Designing a minibinder against a bacterial DUF2442 domain-containing protein

Target sequence: MKWQEWTSAADNASLWQGREEKGLLKAEHLSDYVLRLWFQDGLDVSLYELDFYPLVVEENPGGVFAPLKDKERFQQVRGEYALIWPNPETGAYDEHAIDIAPECVRFFCERYGNPLKVAEKRMAPS

Starting binder sequence: SNFSEEEEEKIEEILNANSAQKIRSVLSQIARERLEDVIVAAMKRALGQGKQETFYVLAEVLEEL

The two are predicted to dock like this:
Amino acid sequence: MKWQEWTSAADNASLWQGREEKGLLKAEHLSDYVLRLWFQDGLDVSLYELDFYPLVVEENPGGVFAPLKDKERFQQVRGEYALIWPNPETGAYDEHAIDIAPECVRFFCERYGNPLKVAEKRMAPS
Amino acid sequence: SNFSEEEEEKIEEILNANSAQKIRSVLSQIARERLEDVIVAAMKRALGQGKQETFYVLAEVLEEL
Repeated sequence: MKWQEWTSAADNASLWQGREEKGLLKAEHLSDYVLRLWFQDGLDVSLYELDFYPLVVEENPGGVFAPLKDKERFQQVRGEYALIWPNPETGAYDEHAIDIAPECVRFFCERYGNPLKVAEKRMAPS
Repeated sequence: SNFSEEEEEKIEEILNANSAQKIRSVLSQIARERLEDVIVAAMKRALGQGKQETFYVLAEVLEEL
């Protein structure tokens, strides 16, 4: 199964349109398990707020996200391309860091996130 | 939401599957009105187990609904 074929029919659903074309630009921790997330959408930016409590706490009690139940760890998120948190054993963003692929994050944002309007402030050109 | 014992067993079968065909076979045994909830739960658990291929197959099926 090829992911290219997978995404070609998804234009109408759009929860995760073109995974490789819609990269995560930035993540900001707001409170508890809530992140604000910026995605590239061609020339535009899409902005969401998403509560990760279901993923981190409810659905995976013994899974790879279990260390993130500690809110001090959760808030160390970075969102350069993927969501990434430090390796719980080393404290470094190394090859064993906890991460989520950007297309997976976008999927949950589009279905469960709170979409926000990016503030638009036009500077008069003249 | 909470899942029945039967639904939990199906989710475990999906998470342990190693082919799209097996995943789709398991999903075909689930009532249509429950498919979206079960698929989404399996997707969240797939992420927590590092099973990204399983996640993408489930997302593809969800799109087809």

All structures and binding effects here are computed, not measured, and may be mistaken.

1. Problem: The binder gets histidine in place of Val40, which packs on the target's Tyr112 from helix 3, and arginine in place of Glu60, which has no steady contact from helix 4. Is this variant predicted to out-bind the starting design? Solution: No, it falls short, with no reliable pose. Histidine may suit the aromatic neighbour less well than valine, but either swap could be responsible.

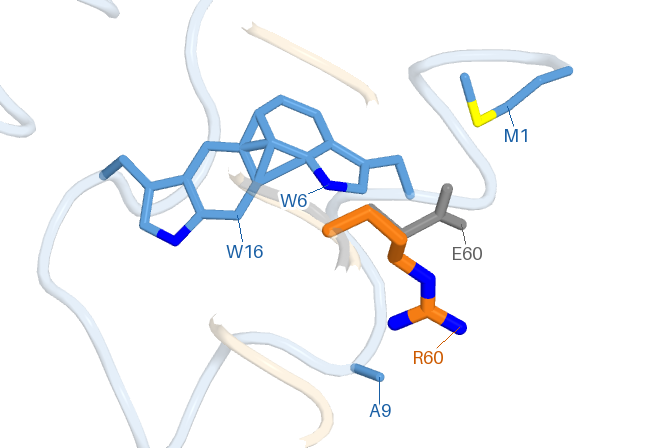
Arginine in place of binder Glu60, overlaid on the earlier pose near the target's Met1, Trp6, Ala9 and Trp16, with the old side chain gray, the new orange and target residues blue. Throughout, dashed lines are the polar contacts of just the one model drawn; the text follows the consensus of the predictions, so the two can differ.

2. Problem: Binder Phe55, in helix 4, rests against the target's Cys104, Phe107 and Phe108. Is tyrosine in its place a predicted improvement or regression? Solution: A regression, and the pose becomes uncertain. This greasy patch probably has no room or partner for the added hydroxyl.

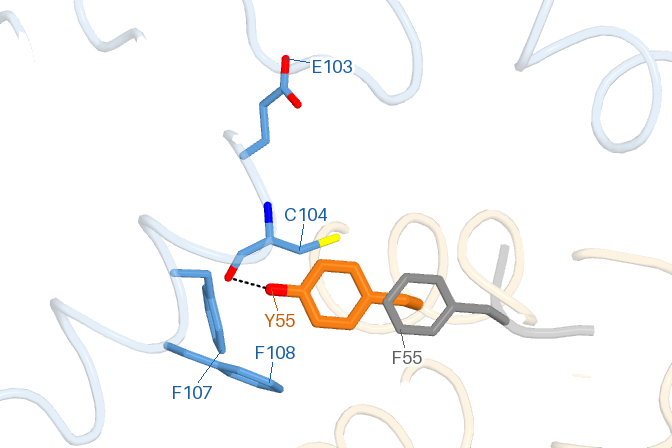
Tyrosine in place of binder Phe55, beside the target's Glu103, Cys104, Phe107 and Phe108.

3. Problem: The same tyrosine comes with alanine in place of binder Arg45, which salt-bridges from helix 3 to the target's Glu59. How does the pair affect predicted recognition? Solution: Recognition suffers, and no dependable pose emerges. Tyrosine alone is already a setback, so alanine's share is unclear.

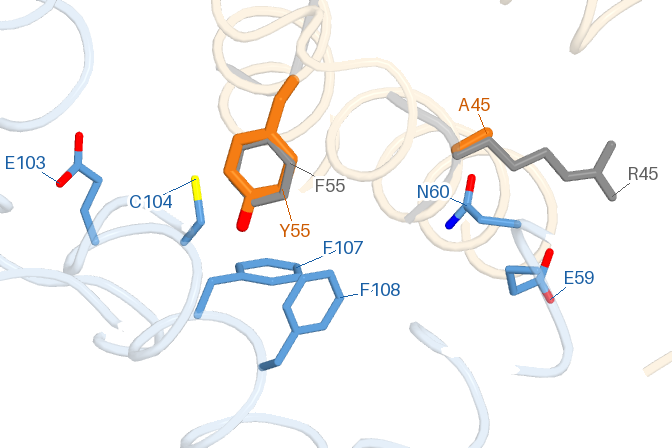
Alanine and tyrosine in place of binder Arg45 and Phe55, overlaid on the earlier pose near the target's Glu59, Cys104, Phe107 and Phe108.

4. Problem: Binder Arg34, in helix 3, makes no lasting target contact. With isoleucine in its place, can the variant out-bind the starting design? Solution: No, the prediction is a tie, and the swap is dropped. Isoleucine also stays clear of the target, which probably explains the tie. Elsewhere, binder Glu63 gains packing on target Phe107, while binder Lys44 loses it on target Phe108.

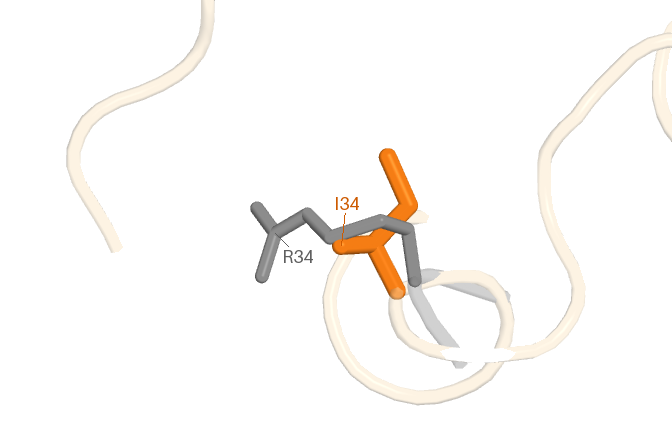
Isoleucine in place of binder Arg34, with the old binder overlaid on the new pose and no target residue near enough to draw.

5. Problem: In helix 3, binder Leu47 nestles among the target's Leu55, Phe65, Ile100, Cys104 and Phe108, and Gly48 forms a backbone hydrogen bond with target Val64. Do tyrosine in place of Leu47 and methionine in place of Gly48 bring a predicted improvement or regression? Solution: A regression, without a trustworthy pose. Either larger side chain could crowd this close fit.

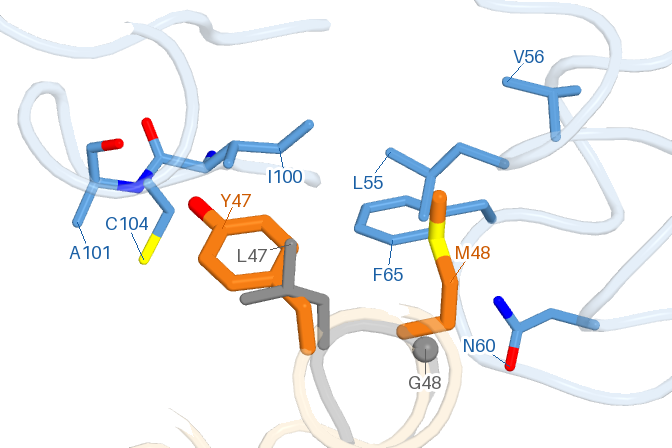
Tyrosine and methionine in place of binder Leu47 and Gly48, overlaid on the earlier pose near the target's Leu55, Asn60, Phe65, Ile100 and Cys104.

6. Problem: Binder Gln52, in helix 4, only grazes the target's Trp3 and Ala101. What does arginine in its place do to predicted recognition? Solution: Recognition improves, making this the best design so far. Arg52 forms salt bridges with the target's Glu20 and Glu103, so a long, positive side chain likely suits this acidic spot. Binder Glu36 also gains a hydrogen bond to target Tyr112, and binder Glu63 packs on target Phe107, though binder Lys44 loses its contacts with target Asn60 and Phe108.

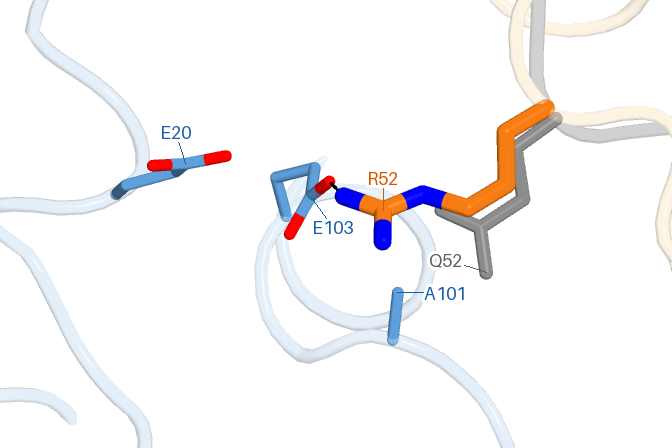
Arginine in place of binder Gln52 near the target's Glu20, Ala101 and Glu103, with the old binder overlaid on the new pose.

7. Problem: Binder Glu63, in helix 4, now lies on the target's Phe107 and pairs with its Arg111. With glutamine in its place, is the variant expected to out-bind the best design so far? Solution: No, it falls short, and its placement is uncertain. Glutamine has a similar shape but no charge, which suggests that the salt bridge matters.

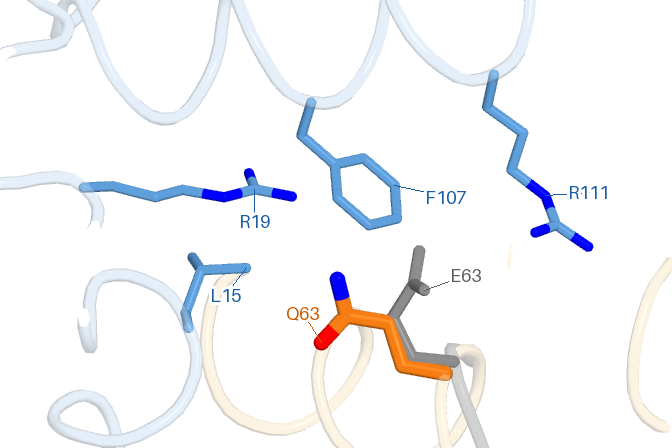
Glutamine in place of binder Glu63, beside the target's Leu15, Arg19, Phe107 and Arg111.

8. Problem: From helix 3, binder Glu36 salt-bridges to the target's Arg111 and hydrogen-bonds to its Tyr112. Is threonine in its place a predicted improvement or regression? Solution: A large regression, with no reliable pose. Short and neutral, threonine probably reaches neither partner, and its branched shape is less comfortable in a helix.

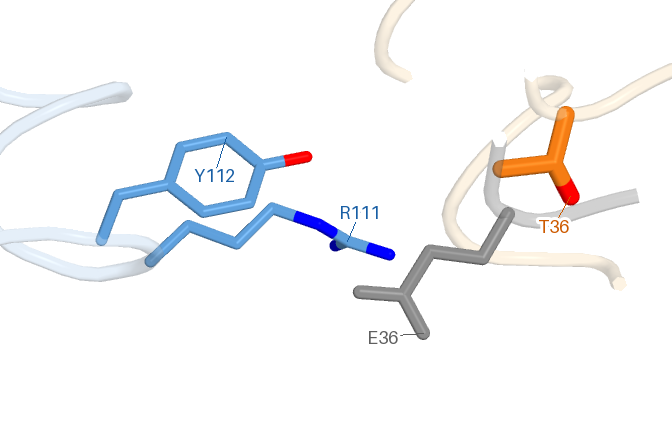
Threonine in place of binder Glu36, beside the target's Arg111 and Tyr112.

9. Problem: Binder Tyr56, in helix 4, leans on the target's Trp16 and Glu103 and hydrogen-bonds to the latter. How does asparagine in its place affect modelled recognition? Solution: Recognition suffers, and the pose is in doubt. Asparagine can form hydrogen bonds but likely lacks the ring's reach and packing surface.

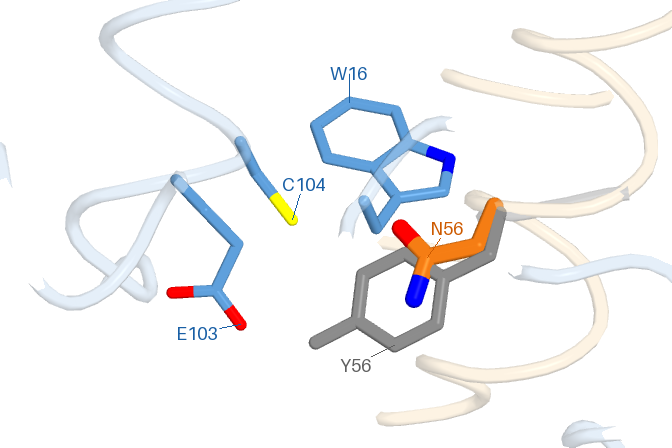
Asparagine in place of binder Tyr56, overlaid on the earlier pose near the target's Trp16, Glu103 and Cys104.

10. Problem: The binder takes leucine in place of Gly48, now just brushing the target's Val64 and Phe65, and histidine in place of Arg52, the partner of target Glu20 and Glu103. Can this variant out-bind the best design so far? Solution: No, it is predicted to fall far short, with no dependable pose. Leucine may crowd the target's loop, and the shorter, mostly neutral histidine may forfeit the salt bridges. Their effects cannot be separated.

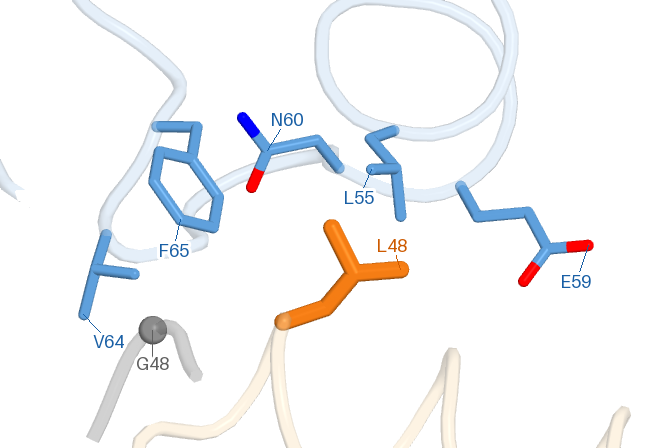
Leucine in place of binder Gly48, beside the target's Leu55, Glu59, Asn60, Val64 and Phe65.

11. Problem: Binder Arg45 now makes only glancing contact with the target's Glu59. Is methionine in its place a predicted improvement or regression? Solution: A large regression, and the pose is unreliable. So light a contact does not explain the loss, though a positive charge near target Glu59 may help even without a steady salt bridge.

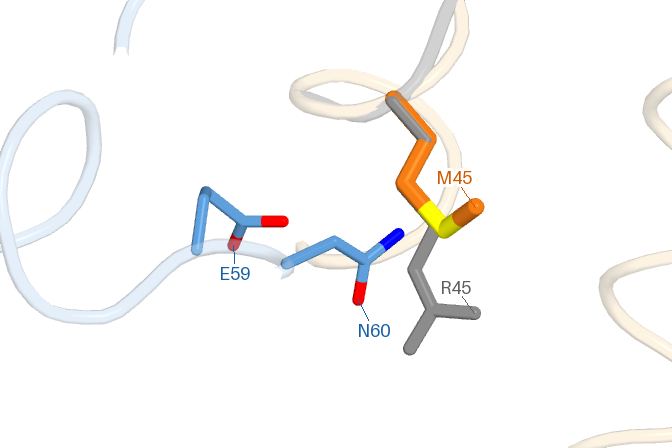
Methionine in place of binder Arg45, overlaid on the earlier pose near the target's Glu59 and Asn60.

12. Problem: What happens to predicted recognition with lysine alone in place of binder Gly48, which skims the target's Val64 and Phe65? Solution: Recognition suffers badly, with no convincing pose. Glycine's value probably lies in having no side chain, letting the helix approach the target's loop closely.

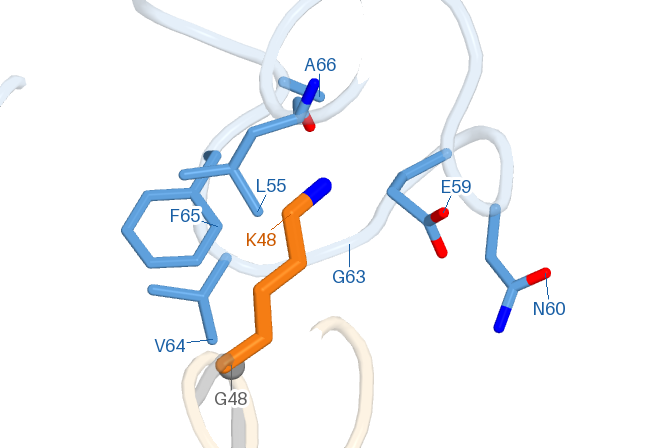
Lysine in place of binder Gly48, overlaid on the earlier pose near the target's Asn60, Gly63, Val64 and Phe65.

13. Problem: The binder gets aspartate in place of Asn18, a loop residue whose backbone hydrogen-bonds to that of target Thr7, and leucine in place of Glu60, which now packs on target Leu15. Is this variant predicted to out-bind the best design so far? Solution: Yes, and both swaps are carried forward. Asp18 only grazes the target's Met1 and Trp3, while Leu60 keeps the contact with target Leu15, plausibly a better match for a nonpolar side chain. The pose shifts: binder Lys44 picks up target Pro54, Asn60 and Phe108, while binder Ile23 and Glu53 leave target Trp6 and binder Glu36 loses its hydrogen bond. Neither swap can take sole credit.

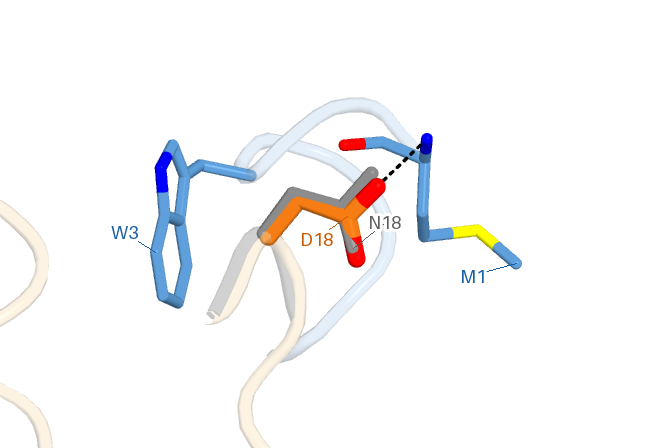
Aspartate in place of binder Asn18 near the target's Met1 and Trp3, with the old binder overlaid on the new pose.

14. Problem: Binder Gly48 now lightly touches the target's Asn60, Gly63, Val64 and Phe65. Is tryptophan in its place a predicted improvement or regression? Solution: A large regression, leaving no credible pose. As with methionine, leucine and lysine, lack of room is the likely cause.

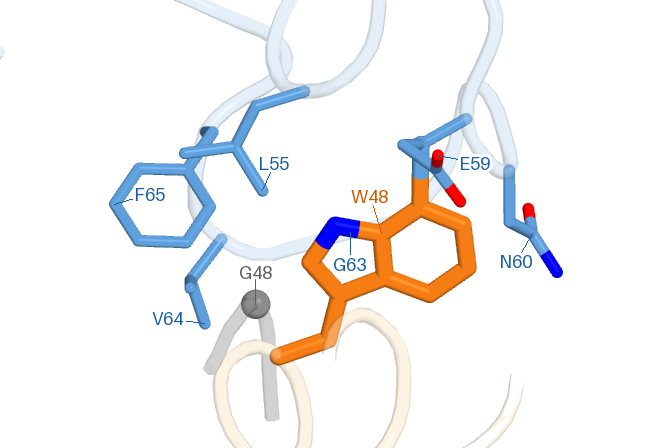
Tryptophan in place of binder Gly48, beside the target's Asn60, Gly63, Val64 and Phe65.

15. Problem: In helix 3, binder Lys44 lies across the target's Pro54, Leu55, Glu59 and Phe108, with a backbone hydrogen bond to its Asn60. Binder Phe55 still packs on target Cys104, Phe107 and Phe108. How do tyrosine in place of Lys44 and glutamine in place of Phe55 affect predicted recognition? Solution: Recognition suffers greatly, and the pose is uncertain. Tyrosine may be too bulky, or glutamine too polar for its hydrophobic neighbours, or both.

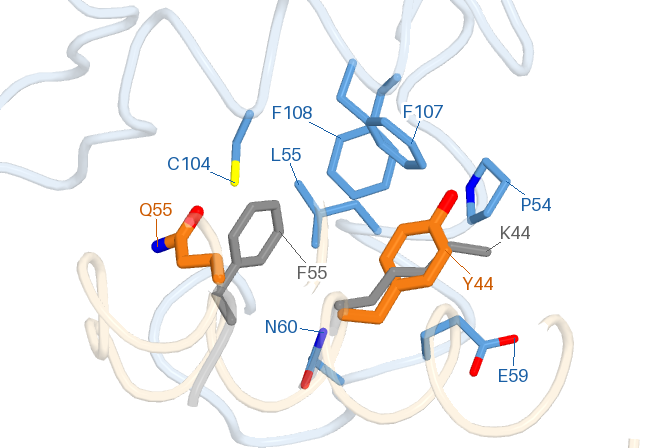
Tyrosine and glutamine in place of binder Lys44 and Phe55, near the target's Pro54, Leu55, Glu59, Cys104, Phe107 and Phe108.

16. Problem: The binder takes serine in place of Ala20, which brushes the target's Trp3 and Trp6 from helix 2, and arginine in place of Leu60, which rests on target Leu15. Can this variant out-bind the best design so far? Solution: No, it is predicted to fall far short, with no reliable pose. Both variants with binder Arg60 fare poorly, hinting that it suits this site badly, but neither isolates it.

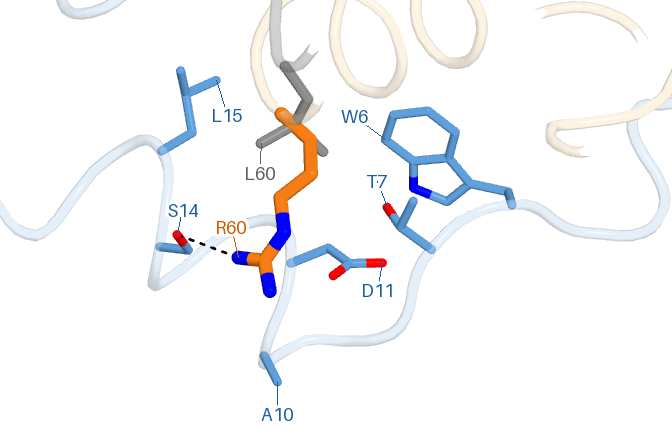
Arginine in place of binder Leu60, beside the target's Trp6, Thr7, Ala10, Asp11, Ser14 and Leu15.

17. Problem: Is leucine in place of binder Lys44, which contacts the target's Pro54, Leu55, Glu59, Asn60 and Phe108, a predicted improvement or regression? Solution: A large improvement, and the swap is kept. Leu44 retains all those contacts, probably fitting the mostly nonpolar patch without the cost of burying a charge. Binder Met43 gains target Phe108, binder Leu47 trades target Phe108 for Ile100, and binder Phe55 loses target Phe107. Binder Glu36 exchanges its salt bridge for a hydrogen bond to target Tyr112.

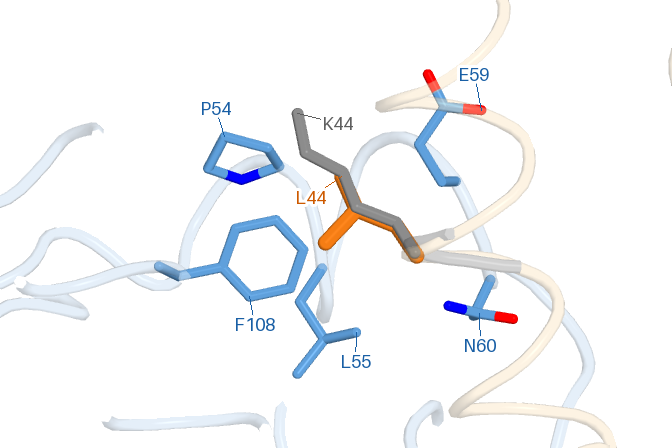
Leucine in place of binder Lys44, beside the target's Pro54, Leu55, Glu59, Asn60 and Phe108.

This variant is the best overall, carrying Asp18, Leu44, Arg52 and Leu60. It is predicted to bind far better than the starting design, with a confidently modelled interface.

Final binder sequence: SNFSEEEEEKIEEILNADSAQKIRSVLSQIARERLEDVIVAAMLRALGQGKRETFYVLALVLEEL

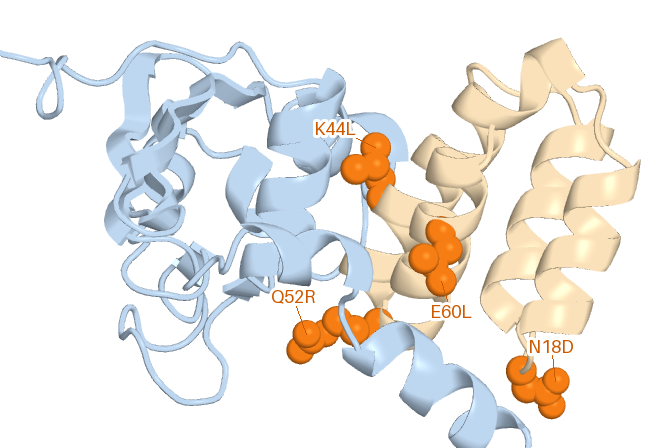
The final complex, with the target pale blue, the binder pale orange and the changed side chains as orange spheres.

What does this target want? The predictions favor a hydrophobic core presented by binder helices 3 and 4. Leu44, Leu47 and Phe55 cover the patch around the target's Leu55, Phe65, Cys104 and Phe108. Binder Met43 and Leu62 pack on target Phe107, binder Val40 on target Tyr112, and binder Leu60 on target Leu15, though these preferences are not tested singly.

Around that core, the predictions favor long side chains with matching polar partners: binder Arg52 and Tyr56 for target Glu103, binder Arg45 for target Glu59, and binder Glu36 and Glu63 for target Tyr112 and Arg111. They favor keeping binder Gly48, and avoiding bulk there, polar groups at binder position 55, and neutral substitutes for those charged partners.